# Antibody changes at the surface of a bacterial N-acetyltransferase

The target is an N-acetyltransferase from Microbacteriaceae. The binding site spans several strands, a loop and parts of nearby helices, and the binder is an antibody Fv with heavy and light chains.

Target sequence: MSTMIRNEPGQNRYTIALDDQVAGFADYRLEGSRIVFTRTEVDPRRRKAGLAGALVEYALDDVRTSSALTVVPQCTFVAHFIDAHPDYQELVDRG

Starting antibody: VH: EVQLEESGGGLVTPGGSLRLSCAASGYTIKDDWMSWVRQTPEKRLEWVAFISFDGSDTSYPDTVKGRFTISRDDAKNTLYLQMSSLQSEDTAMYYCTRFGGKGYDYWGRGTTLTVSS VL: QAVVTQESALTTSPGETVTLTCRSSTGAITEDDYVNWVQEKPDHLFTGLIGADNERIAGVPVRFSGSLIGGKAALTITGAQTEDEAIYFCALEIDKHTVFGGGTKLTVL

Predicted starting complex, target first:
Amino acid sequence: MSTMIRNEPGQNRYTIALDDQVAGFADYRLEGSRIVFTRTEVDPRRRKAGLAGALVEYALDDVRTSSALTVVPQCTFVAHFIDAHPDYQELVDRG
Amino acid sequence: EVQLEESGGGLVTPGGSLRLSCAASGYTIKDDWMSWVRQTPEKRLEWVAFISFDGSDTSYPDTVKGRFTISRDDAKNTLYLQMSSLQSEDTAMYYCTRFGGKGYDYWGRGTTLTVSS
Amino acid sequence: QAVVTQESALTTSPGETVTLTCRSSTGAITEDDYVNWVQEKPDHLFTGLIGADNERIAGVPVRFSGSLIGGKAALTITGAQTEDEAIYFCALEIDKHTVFGGGTKLTVL
């Protein structure tokens, strides 16, 4: 089983795929110097696989390394993820 | 206000076919995982079909596999259930539902299918 | 074939706390399982109550809460109200299938 996570900037979302089948996404909206995470969805039958966590971790790492954007965790899952992984709080504090 | 509205139910003889439709309003089904759930005359709930957000993954219980086909038309904001080889045990109220991390959180009002001689 | 079992009926009074349970024939329900709860009111009005990780769905009164107790999923109504008289279903995800419980009829007198 292969896992692939990508930023799809043409759709304003990160996607996670398992064996080339997209199983989830994290939507965002760009507002100037801010990236607003609005929605995280994964296949409800695959919740035990940690898909949402892996997806959000990748997305936050990508924002940290590839941009100077400030994260706005409007999505409840992203907000909880940052609370549980405080090293990502710096992305919220950038602004 | 979110509304899911099923239609297309009716009376069918055994072996017949019928297509159910579910029109969504106040909300866009694009990017949601969706299901059909039925309630039997005995008041049991039974899941009968699931479709992924992009339509690429579908699943069915063995009781309807090969006879029922779920599909979606996101441009029309509509979910479908094509049913064939209908049996008396398929008699039920059929509900269009959203099924995701919030469970079965959006439900329609249902449409009745009766399979009878 | 998995069977999900709920109490067939429970009676409570306004202001009381009542707990509905949901048990799986496949074994203890744990934090690794996906359980959700649905309410049915007359006439065929279904609404979701509790989703994954026992999270309350937006708009659901805070008196509704989900939990795991002794290998069962539980729905607790703290301070039951007359409008809570309804049928409550749990649903468990097993092998890409949803298995619904038989439903609990809650009467509030």

The target's strands supply Arg13, Gln21, Val22, Phe25 and Arg39, then lead through Glu41 and Val42 into a loop of Asp43, Pro44, Arg45 and Arg46. Arg47, Lys48 and His80 lie in helices. Antibody residues are always marked heavy or light, and all others are the target's. Numbering runs sequentially along each chain rather than following an antibody scheme.

Every structure and binding effect here is a model's educated guess, not a measurement. Each mutant is compared with the parent sequence, meaning the best design up to that point.

Mutant 1. What would you expect from changing heavy phenylalanine 53 to isoleucine and heavy serine 59 to aspartate? In CDR-H2, the ring rests on target Val22 and Phe25, and the serine hydrogen-bonds to Arg45. Prediction: weaker binding, likely. The isoleucine keeps the same neighbors, heavy Asp59 forms a salt bridge with Arg45, and heavy Asp57 gains one with Arg46. The added charge pairing apparently cannot offset a cost elsewhere, perhaps the lost ring.

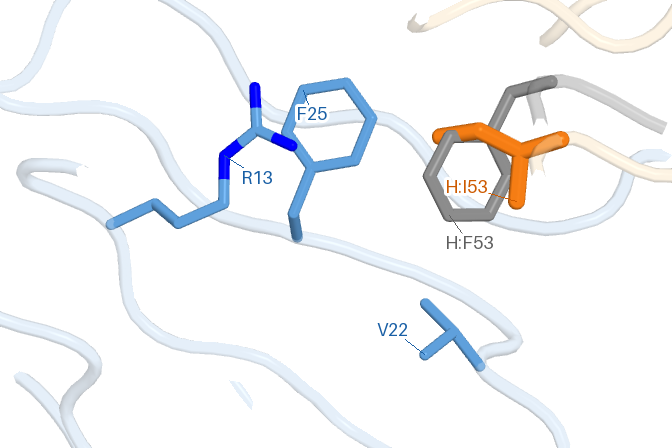
Heavy phenylalanine 53 to isoleucine near target Arg13, Val22 and Phe25, with the old side chain gray, the new one orange and target residues blue. Here and below, any dashes link polar atoms that lie close in one sampled model; a bond that most other predictions lack is treated as absent in the text.

Mutant 2. How should heavy phenylalanine 53 to isoleucine fare alone, on that same Val22 and Phe25 patch? Prediction: likely impaired relative to the parent sequence. Isoleucine still reaches both residues, so being hydrophobic is not enough. A flat ring probably covers this surface better than a branched chain.

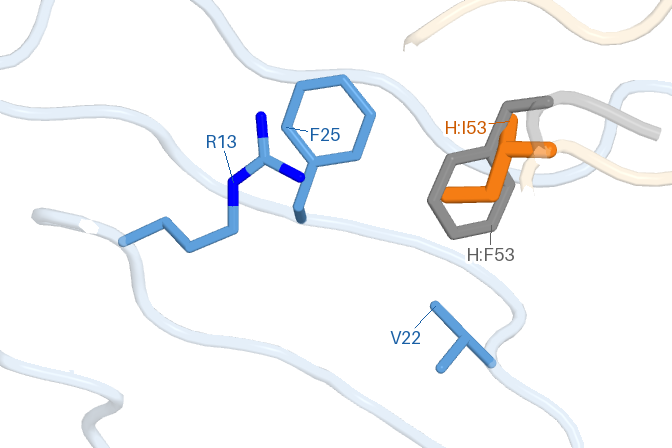
Heavy phenylalanine 53 to isoleucine, with target Arg13, Val22 and Phe25.

Mutant 3. Could heavy aspartate 57 to serine, light aspartate 33 to alanine, light tyrosine 34 to asparagine and light lysine 96 to arginine tighten the hold? Heavy Asp57 touches Gln21 and pairs with Arg45, close to the like-charged Asp43. Light Asp33 grazes Lys48, light Tyr34 lies against Pro44 and Arg47, and light Lys96 meets Arg45 near Arg46. Prediction: no, a looser hold. Light Asn34 hydrogen-bonds to the Pro44 backbone and light Arg96 to Gln21, but the salt bridge to Arg45 disappears. Removing acids beside so many basic residues may be the cost, though no change is isolated.

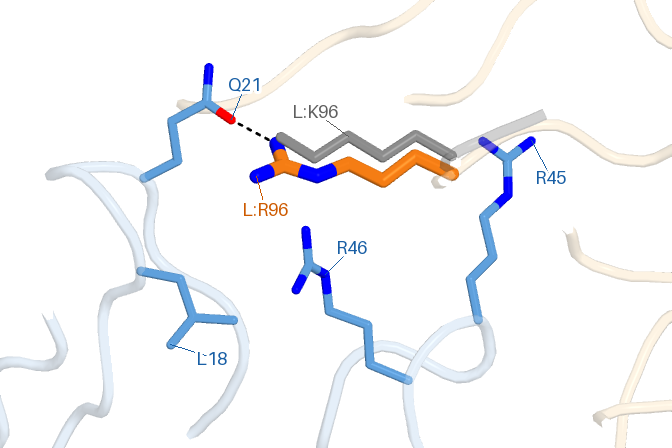
Light lysine 96 to arginine near target Gln21, Arg45 and Arg46, with the old binder overlaid on the new pose.

Mutant 4. Would heavy tryptophan 33 to asparagine, heavy phenylalanine 50 to isoleucine, heavy glycine 100 to methionine and light aspartate 32 to glutamate be expected to raise or lower binding? The tryptophan covers target Phe25 and Glu41 through Pro44. The phenylalanine leans on Arg45, the glycine skims Pro44, and the aspartate has a backbone hydrogen bond with Lys48. Prediction: lower it, most likely. Heavy Ile50 still meets Arg45 and heavy Met100 reaches Glu41, but the Lys48 bond goes. Heavy Asn33 offers only a hydrogen bond to Asp43, and losing the broad aromatic surface is one plausible cause.

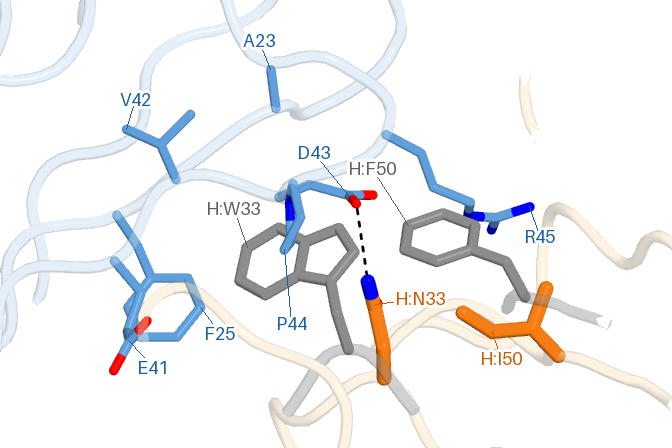
Heavy tryptophan 33 to asparagine and phenylalanine 50 to isoleucine, with target Phe25 and Glu41 through Arg45.

Mutant 5. Would heavy aspartate 31 to leucine make the antibody better or worse? This CDR-H1 residue forms a salt bridge with target Arg13, touches Phe25 and has a backbone hydrogen bond with Arg39, though it sits near the acidic Asp27. Prediction: worse. Leucine rests against Phe25 and Arg39 but loses both the bridge and the hydrogen bond. Those polar links seem worth more than hydrophobic contact here.

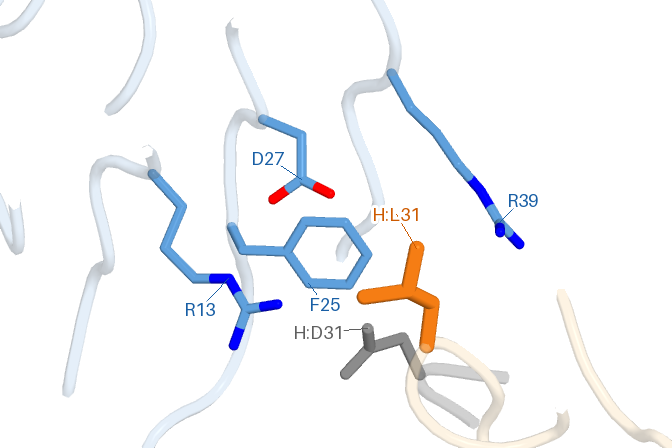
Heavy aspartate 31 to leucine, with target Arg13, Phe25, Asp27 and Arg39.

Mutant 6. What would you expect from light tyrosine 34 to asparagine with light glutamate 93 to threonine? The tyrosine contacts target Pro44 and Arg47, while the glutamate only brushes Arg45. Prediction: roughly unchanged binding. The asparagine hydrogen-bonds to the Pro44 backbone and still touches Arg47, and the threonine settles against Arg45. Heavy Asp31 loses its bond to Arg39, so gains and losses may cancel.

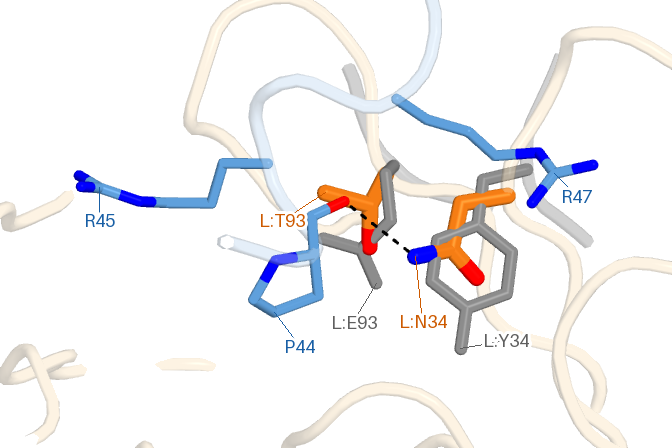
Light tyrosine 34 to asparagine and glutamate 93 to threonine, with target Pro44, Arg45 and Arg47.

Mutant 7. What is the expected outcome of heavy tryptophan 33 to phenylalanine? The tryptophan spans target Phe25 and Glu41 through Pro44. Prediction: likely improved, and this becomes the parent sequence. Phenylalanine gives up Phe25 but keeps the rest, while heavy Asp57 gains a salt bridge with Arg46. The smaller ring may let the target loop sit more comfortably while still covering it.

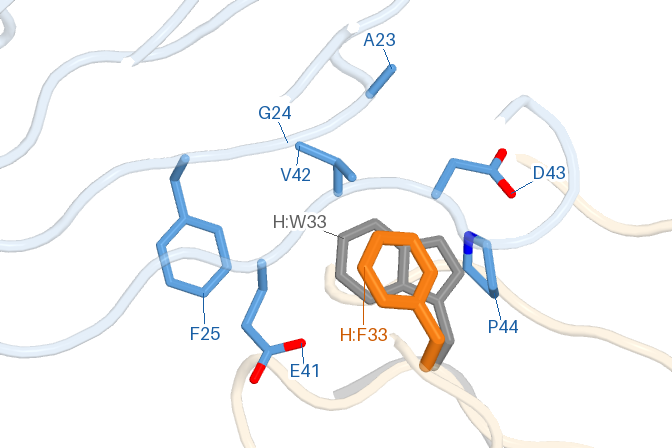
Heavy tryptophan 33 to phenylalanine, with target Phe25 and Glu41 through Pro44.

Mutant 8. Could heavy aspartate 32 to glutamate and heavy phenylalanine 53 to histidine give a tighter hold? The aspartate pairs with target Arg39, and the ring lies on Val22 and Phe25. Prediction: no, a looser hold. Both replacements keep those partners, so the contacts do not explain the drop. Histidine may be too polar for the patch, or the longer acid may fit less well.

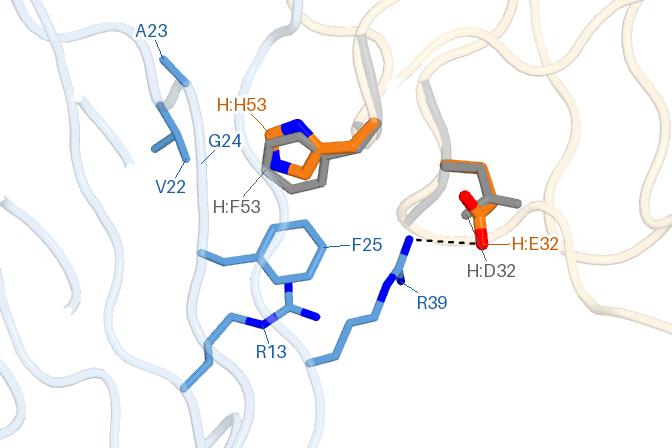
Heavy phenylalanine 53 to histidine and aspartate 32 to glutamate, with target Val22, Phe25 and Arg39.

Mutant 9. Would heavy glycine 101 to glutamate and light lysine 96 to glutamate raise or lower the predicted binding? The glycine, in CDR-H3, hardly reaches target Glu41. The lysine, in CDR-L3, lies against Arg45 and near the like-charged Arg46. Prediction: raise it, most likely, and both changes enter the parent sequence. Heavy Glu101 forms a salt bridge with Arg47 and a backbone hydrogen bond with Glu41. Light Glu96 pairs with Arg46, and light Glu55 gains a hydrogen bond to His80. The acids plausibly complement this run of arginines, though this mutant cannot divide the credit.

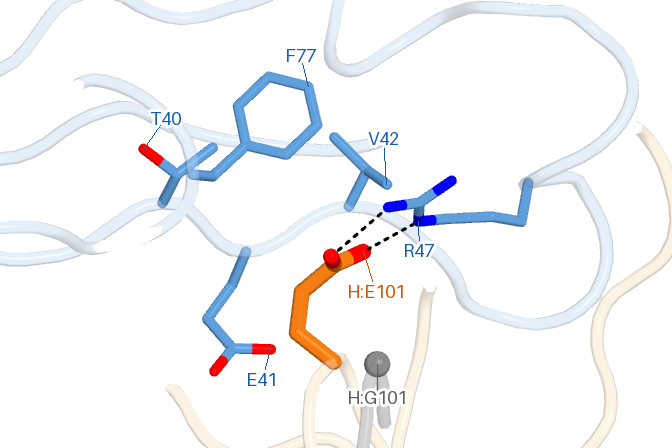
Heavy glycine 101 to glutamate, with target Glu41, Val42, Arg47 and Phe77.

Mutant 10. Would heavy lysine 30 to methionine be better or worse? In the parent sequence, this lysine only grazes target Arg39. Prediction: neither, so the lysine stays. Methionine finds no lasting partner, which suggests that this position contributes little.

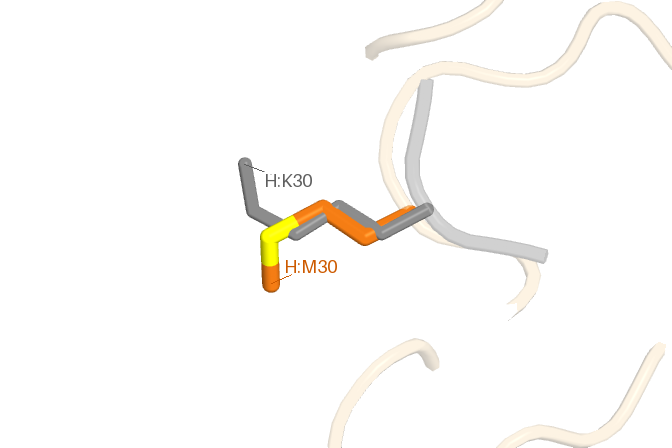
Heavy lysine 30 to methionine, with no target residue close enough to draw.

Mutant 11. What would you expect from heavy aspartate 31 to tyrosine? The aspartate still links target Arg13, Phe25 and Arg39. Prediction: much weaker binding, likely. Tyrosine lies against Arg13 but keeps none of the original interactions, and the light Glu55 bond to His80 also goes. A bulky, neutral ring appears to disturb the fit well beyond its own position.

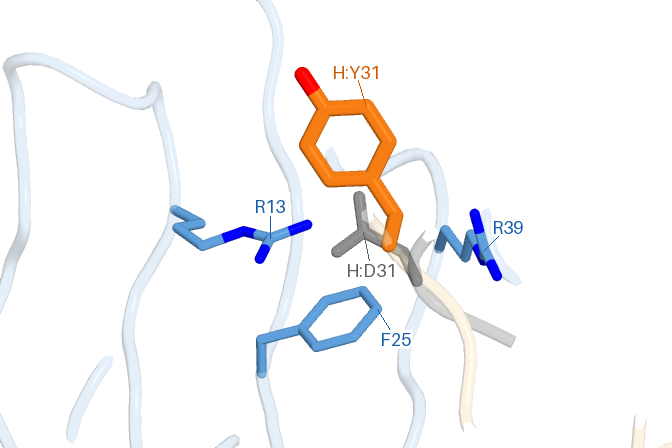
Heavy aspartate 31 to tyrosine, with target Arg13, Phe25 and Arg39.

Mutant 12. How should heavy serine 56 to arginine, heavy lysine 102 to aspartate, light aspartate 32 to glycine and light tyrosine 34 to asparagine fare together? The serine has a backbone hydrogen bond with target Gln21, and the lysine has no steady partner. The aspartate now just brushes Lys48, and the tyrosine contacts Pro44 and Arg47. Prediction: likely improved, and all four join the parent sequence. Heavy Arg56 keeps the Gln21 bond, heavy Asp102 stays out of contact, and light Gly32 skims Arg47 and Lys48. Light Asn34 adds its bond to the Pro44 backbone, but it did so in mutant 6 without a net gain, so the source of the improvement is unclear.

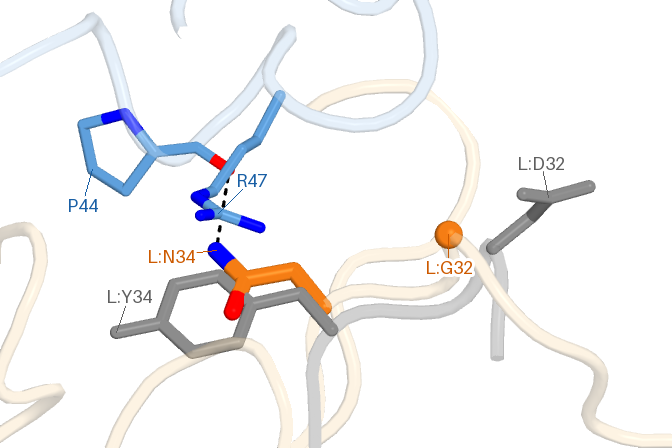
Light tyrosine 34 to asparagine and aspartate 32 to glycine, with target Pro44 and Arg47.

Mutant 13. Could changing light glutamate 96 back to lysine tighten the hold? The glutamate lies along target Arg45 and Arg46 and forms a salt bridge with the latter. Prediction: no, a looser hold. Lysine still touches Arg45 but puts a positive charge beside Arg46. This single change supports the idea that the position needs an acid to match the loop.

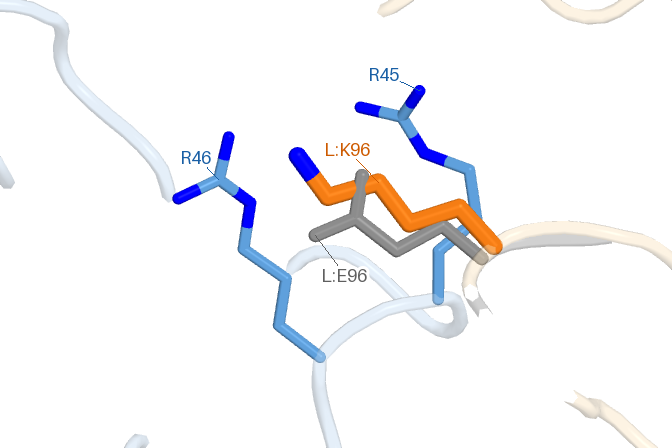
Light glutamate 96 to lysine, with target Arg45 and Arg46.

Mutant 14. Would heavy phenylalanine 99 to methionine, light asparagine 34 to leucine, light alanine 52 to aspartate and light glutamate 93 to valine be expected to raise or lower binding? The phenylalanine rests on target Pro44, whose backbone bonds to the asparagine. The asparagine and alanine touch Arg47, and the glutamate skims Pro44 and Arg45. Prediction: lower it sharply, most likely. Heavy Met99 keeps Pro44, light Val93 meets Arg45, and light Asp52 gains a salt bridge with Arg47. However, light Leu34 cannot hydrogen-bond to Pro44, and heavy Phe33 and Glu101 lose interactions with Glu41. Together the changes seem to unsettle the grip around the loop.

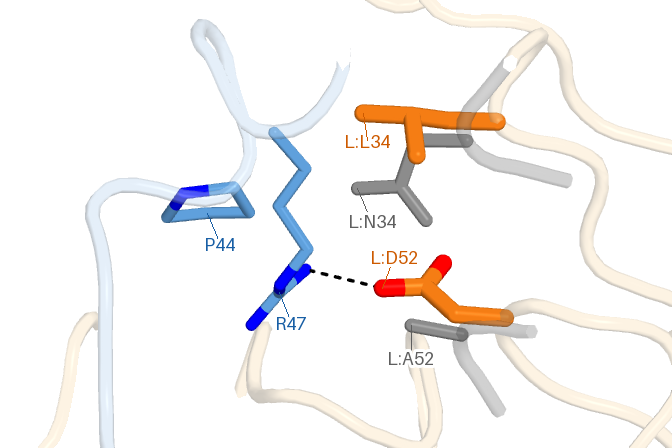
Light asparagine 34 to leucine and alanine 52 to aspartate, with target Pro44 and Arg47.

Mutant 15. Would light aspartate 53 to alanine be better or worse? This CDR-L2 acid forms a salt bridge with target Arg47. Prediction: worse. Alanine makes no steady contact, heavy Glu101 fits less closely against Glu41 and Arg47, and the bond to His80 disappears. The bridge probably helps keep neighboring contacts in place.

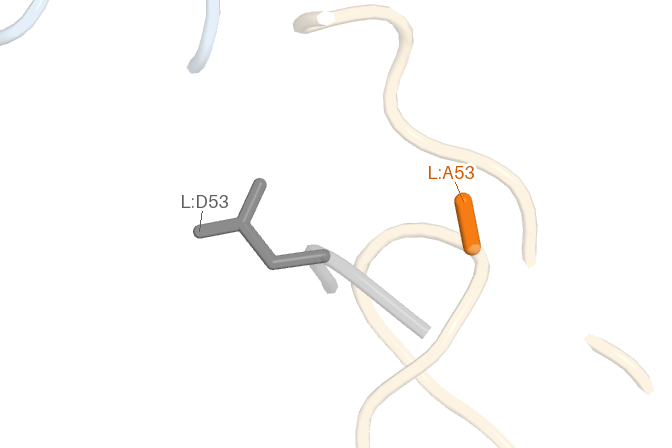
Light aspartate 53 to alanine, with the old binder overlaid on the new pose and no target residue close enough to draw.

Mutant 16. What would you expect from heavy glutamate 101 to glycine with light glycine 32 to aspartate? The glutamate engages target Glu41 and Arg47, while the glycine only brushes Arg47 and Lys48. Prediction: weaker binding, likely. Heavy Gly101 loses the salt bridge and backbone bond, the His80 bond goes, and light Asp32 merely grazes Lys48. The missing glutamate is the likelier cause, although it is not tested alone.

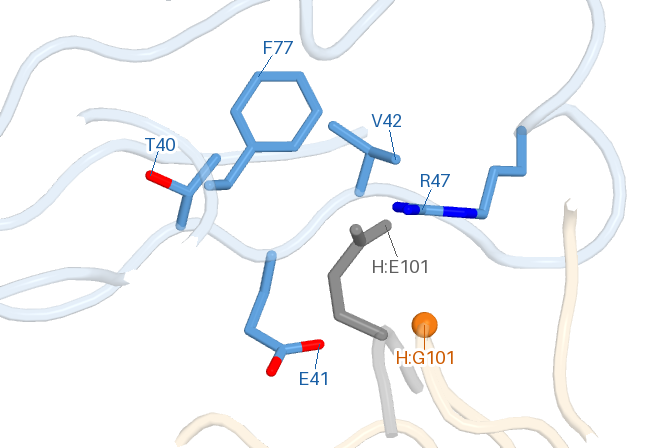
Heavy glutamate 101 to glycine, with target Glu41, Val42, Arg47 and Phe77.

Mutant 17. What is the expected outcome of heavy aspartate 31 to glutamate with heavy phenylalanine 53 to tryptophan? The aspartate contacts target Arg13, Phe25 and Arg39, and the ring covers Val22 and Phe25. Prediction: likely impaired. Glutamate keeps the Arg13 and Arg39 links but leaves Phe25 and approaches the like-charged Asp27. Tryptophan keeps both neighbors and adds a hydrogen bond to the Val22 backbone. Either side chain may simply be too large.

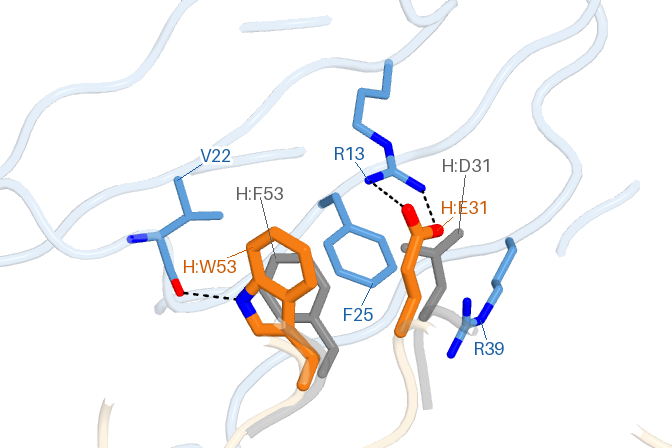
Heavy aspartate 31 to glutamate and phenylalanine 53 to tryptophan, with target Arg13, Val22, Phe25 and Arg39.

Mutant 18. Could heavy aspartate 31 to threonine and heavy glycine 100 to alanine tighten the hold? The aspartate pairs with target Arg13 beside Phe25 and Arg39, and the glycine skims Glu41 and Pro44. Prediction: no, a far looser hold. Threonine touches Phe25 and hydrogen-bonds to Arg39 but loses the Arg13 bridge. Alanine adds no contact, and neighboring heavy Glu101 fits less closely against Glu41 and Arg47. The missing charge, crowding by the new methyl group, or both could be responsible.

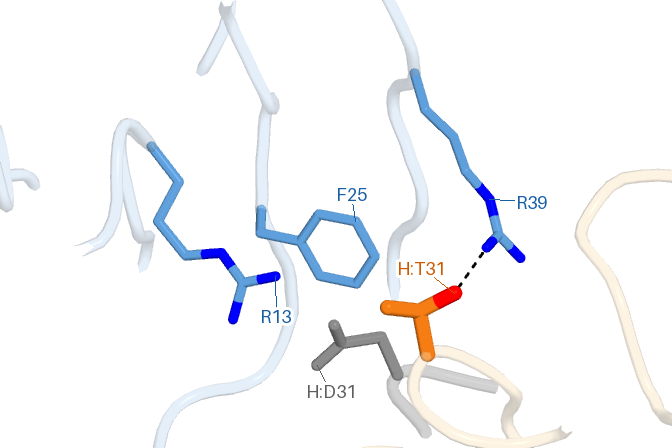
Heavy aspartate 31 to threonine, with target Arg13, Phe25 and Arg39.

The best design overall is mutant 12, predicted to bind far better than the starting antibody, with a confidently modelled interface. It carries heavy Phe33, Arg56, Glu101 and Asp102, and light Gly32, Asn34 and Glu96.

Final antibody: VH: EVQLEESGGGLVTPGGSLRLSCAASGYTIKDDFMSWVRQTPEKRLEWVAFISFDGRDTSYPDTVKGRFTISRDDAKNTLYLQMSSLQSEDTAMYYCTRFGEDGYDYWGRGTTLTVSS VL: QAVVTQESALTTSPGETVTLTCRSSTGAITEGDNVNWVQEKPDHLFTGLIGADNERIAGVPVRFSGSLIGGKAALTITGAQTEDEAIYFCALEIDEHTVFGGGTKLTVL

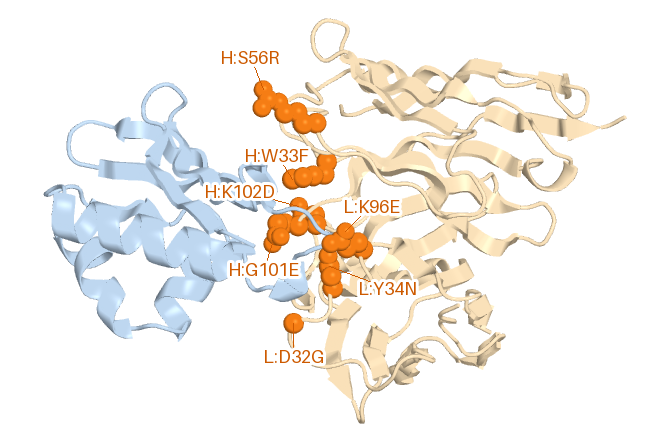
The whole final complex, with the target pale blue, the binder pale orange and side chains that differ from the start as orange spheres.

For this target, the predictions favor acids placed to meet its arginines. Heavy Asp31 pairs with Arg13, light Glu96 with Arg46 and light Asp53 with Arg47, and single changes support each. Heavy Glu101 at Arg47, heavy Asp57 at Arg45 and Arg46, and heavy Asp32 at Arg39 fit the pattern, though none is tested alone.

Between the charges, the predictions favor phenylalanine, at heavy 33 over Glu41 through Pro44 and at heavy 53 over Val22 and Phe25. Heavy Phe50 and Phe99 also line the loop, and a small polar asparagine at light 34 can bond to the Pro44 backbone.

They argue against replacing heavy Asp31 or Phe53, putting a positive charge at light 96, or removing the acid at light 53. An extra salt bridge is no guarantee of better predicted binding, especially when it comes with changes that disturb these contacts.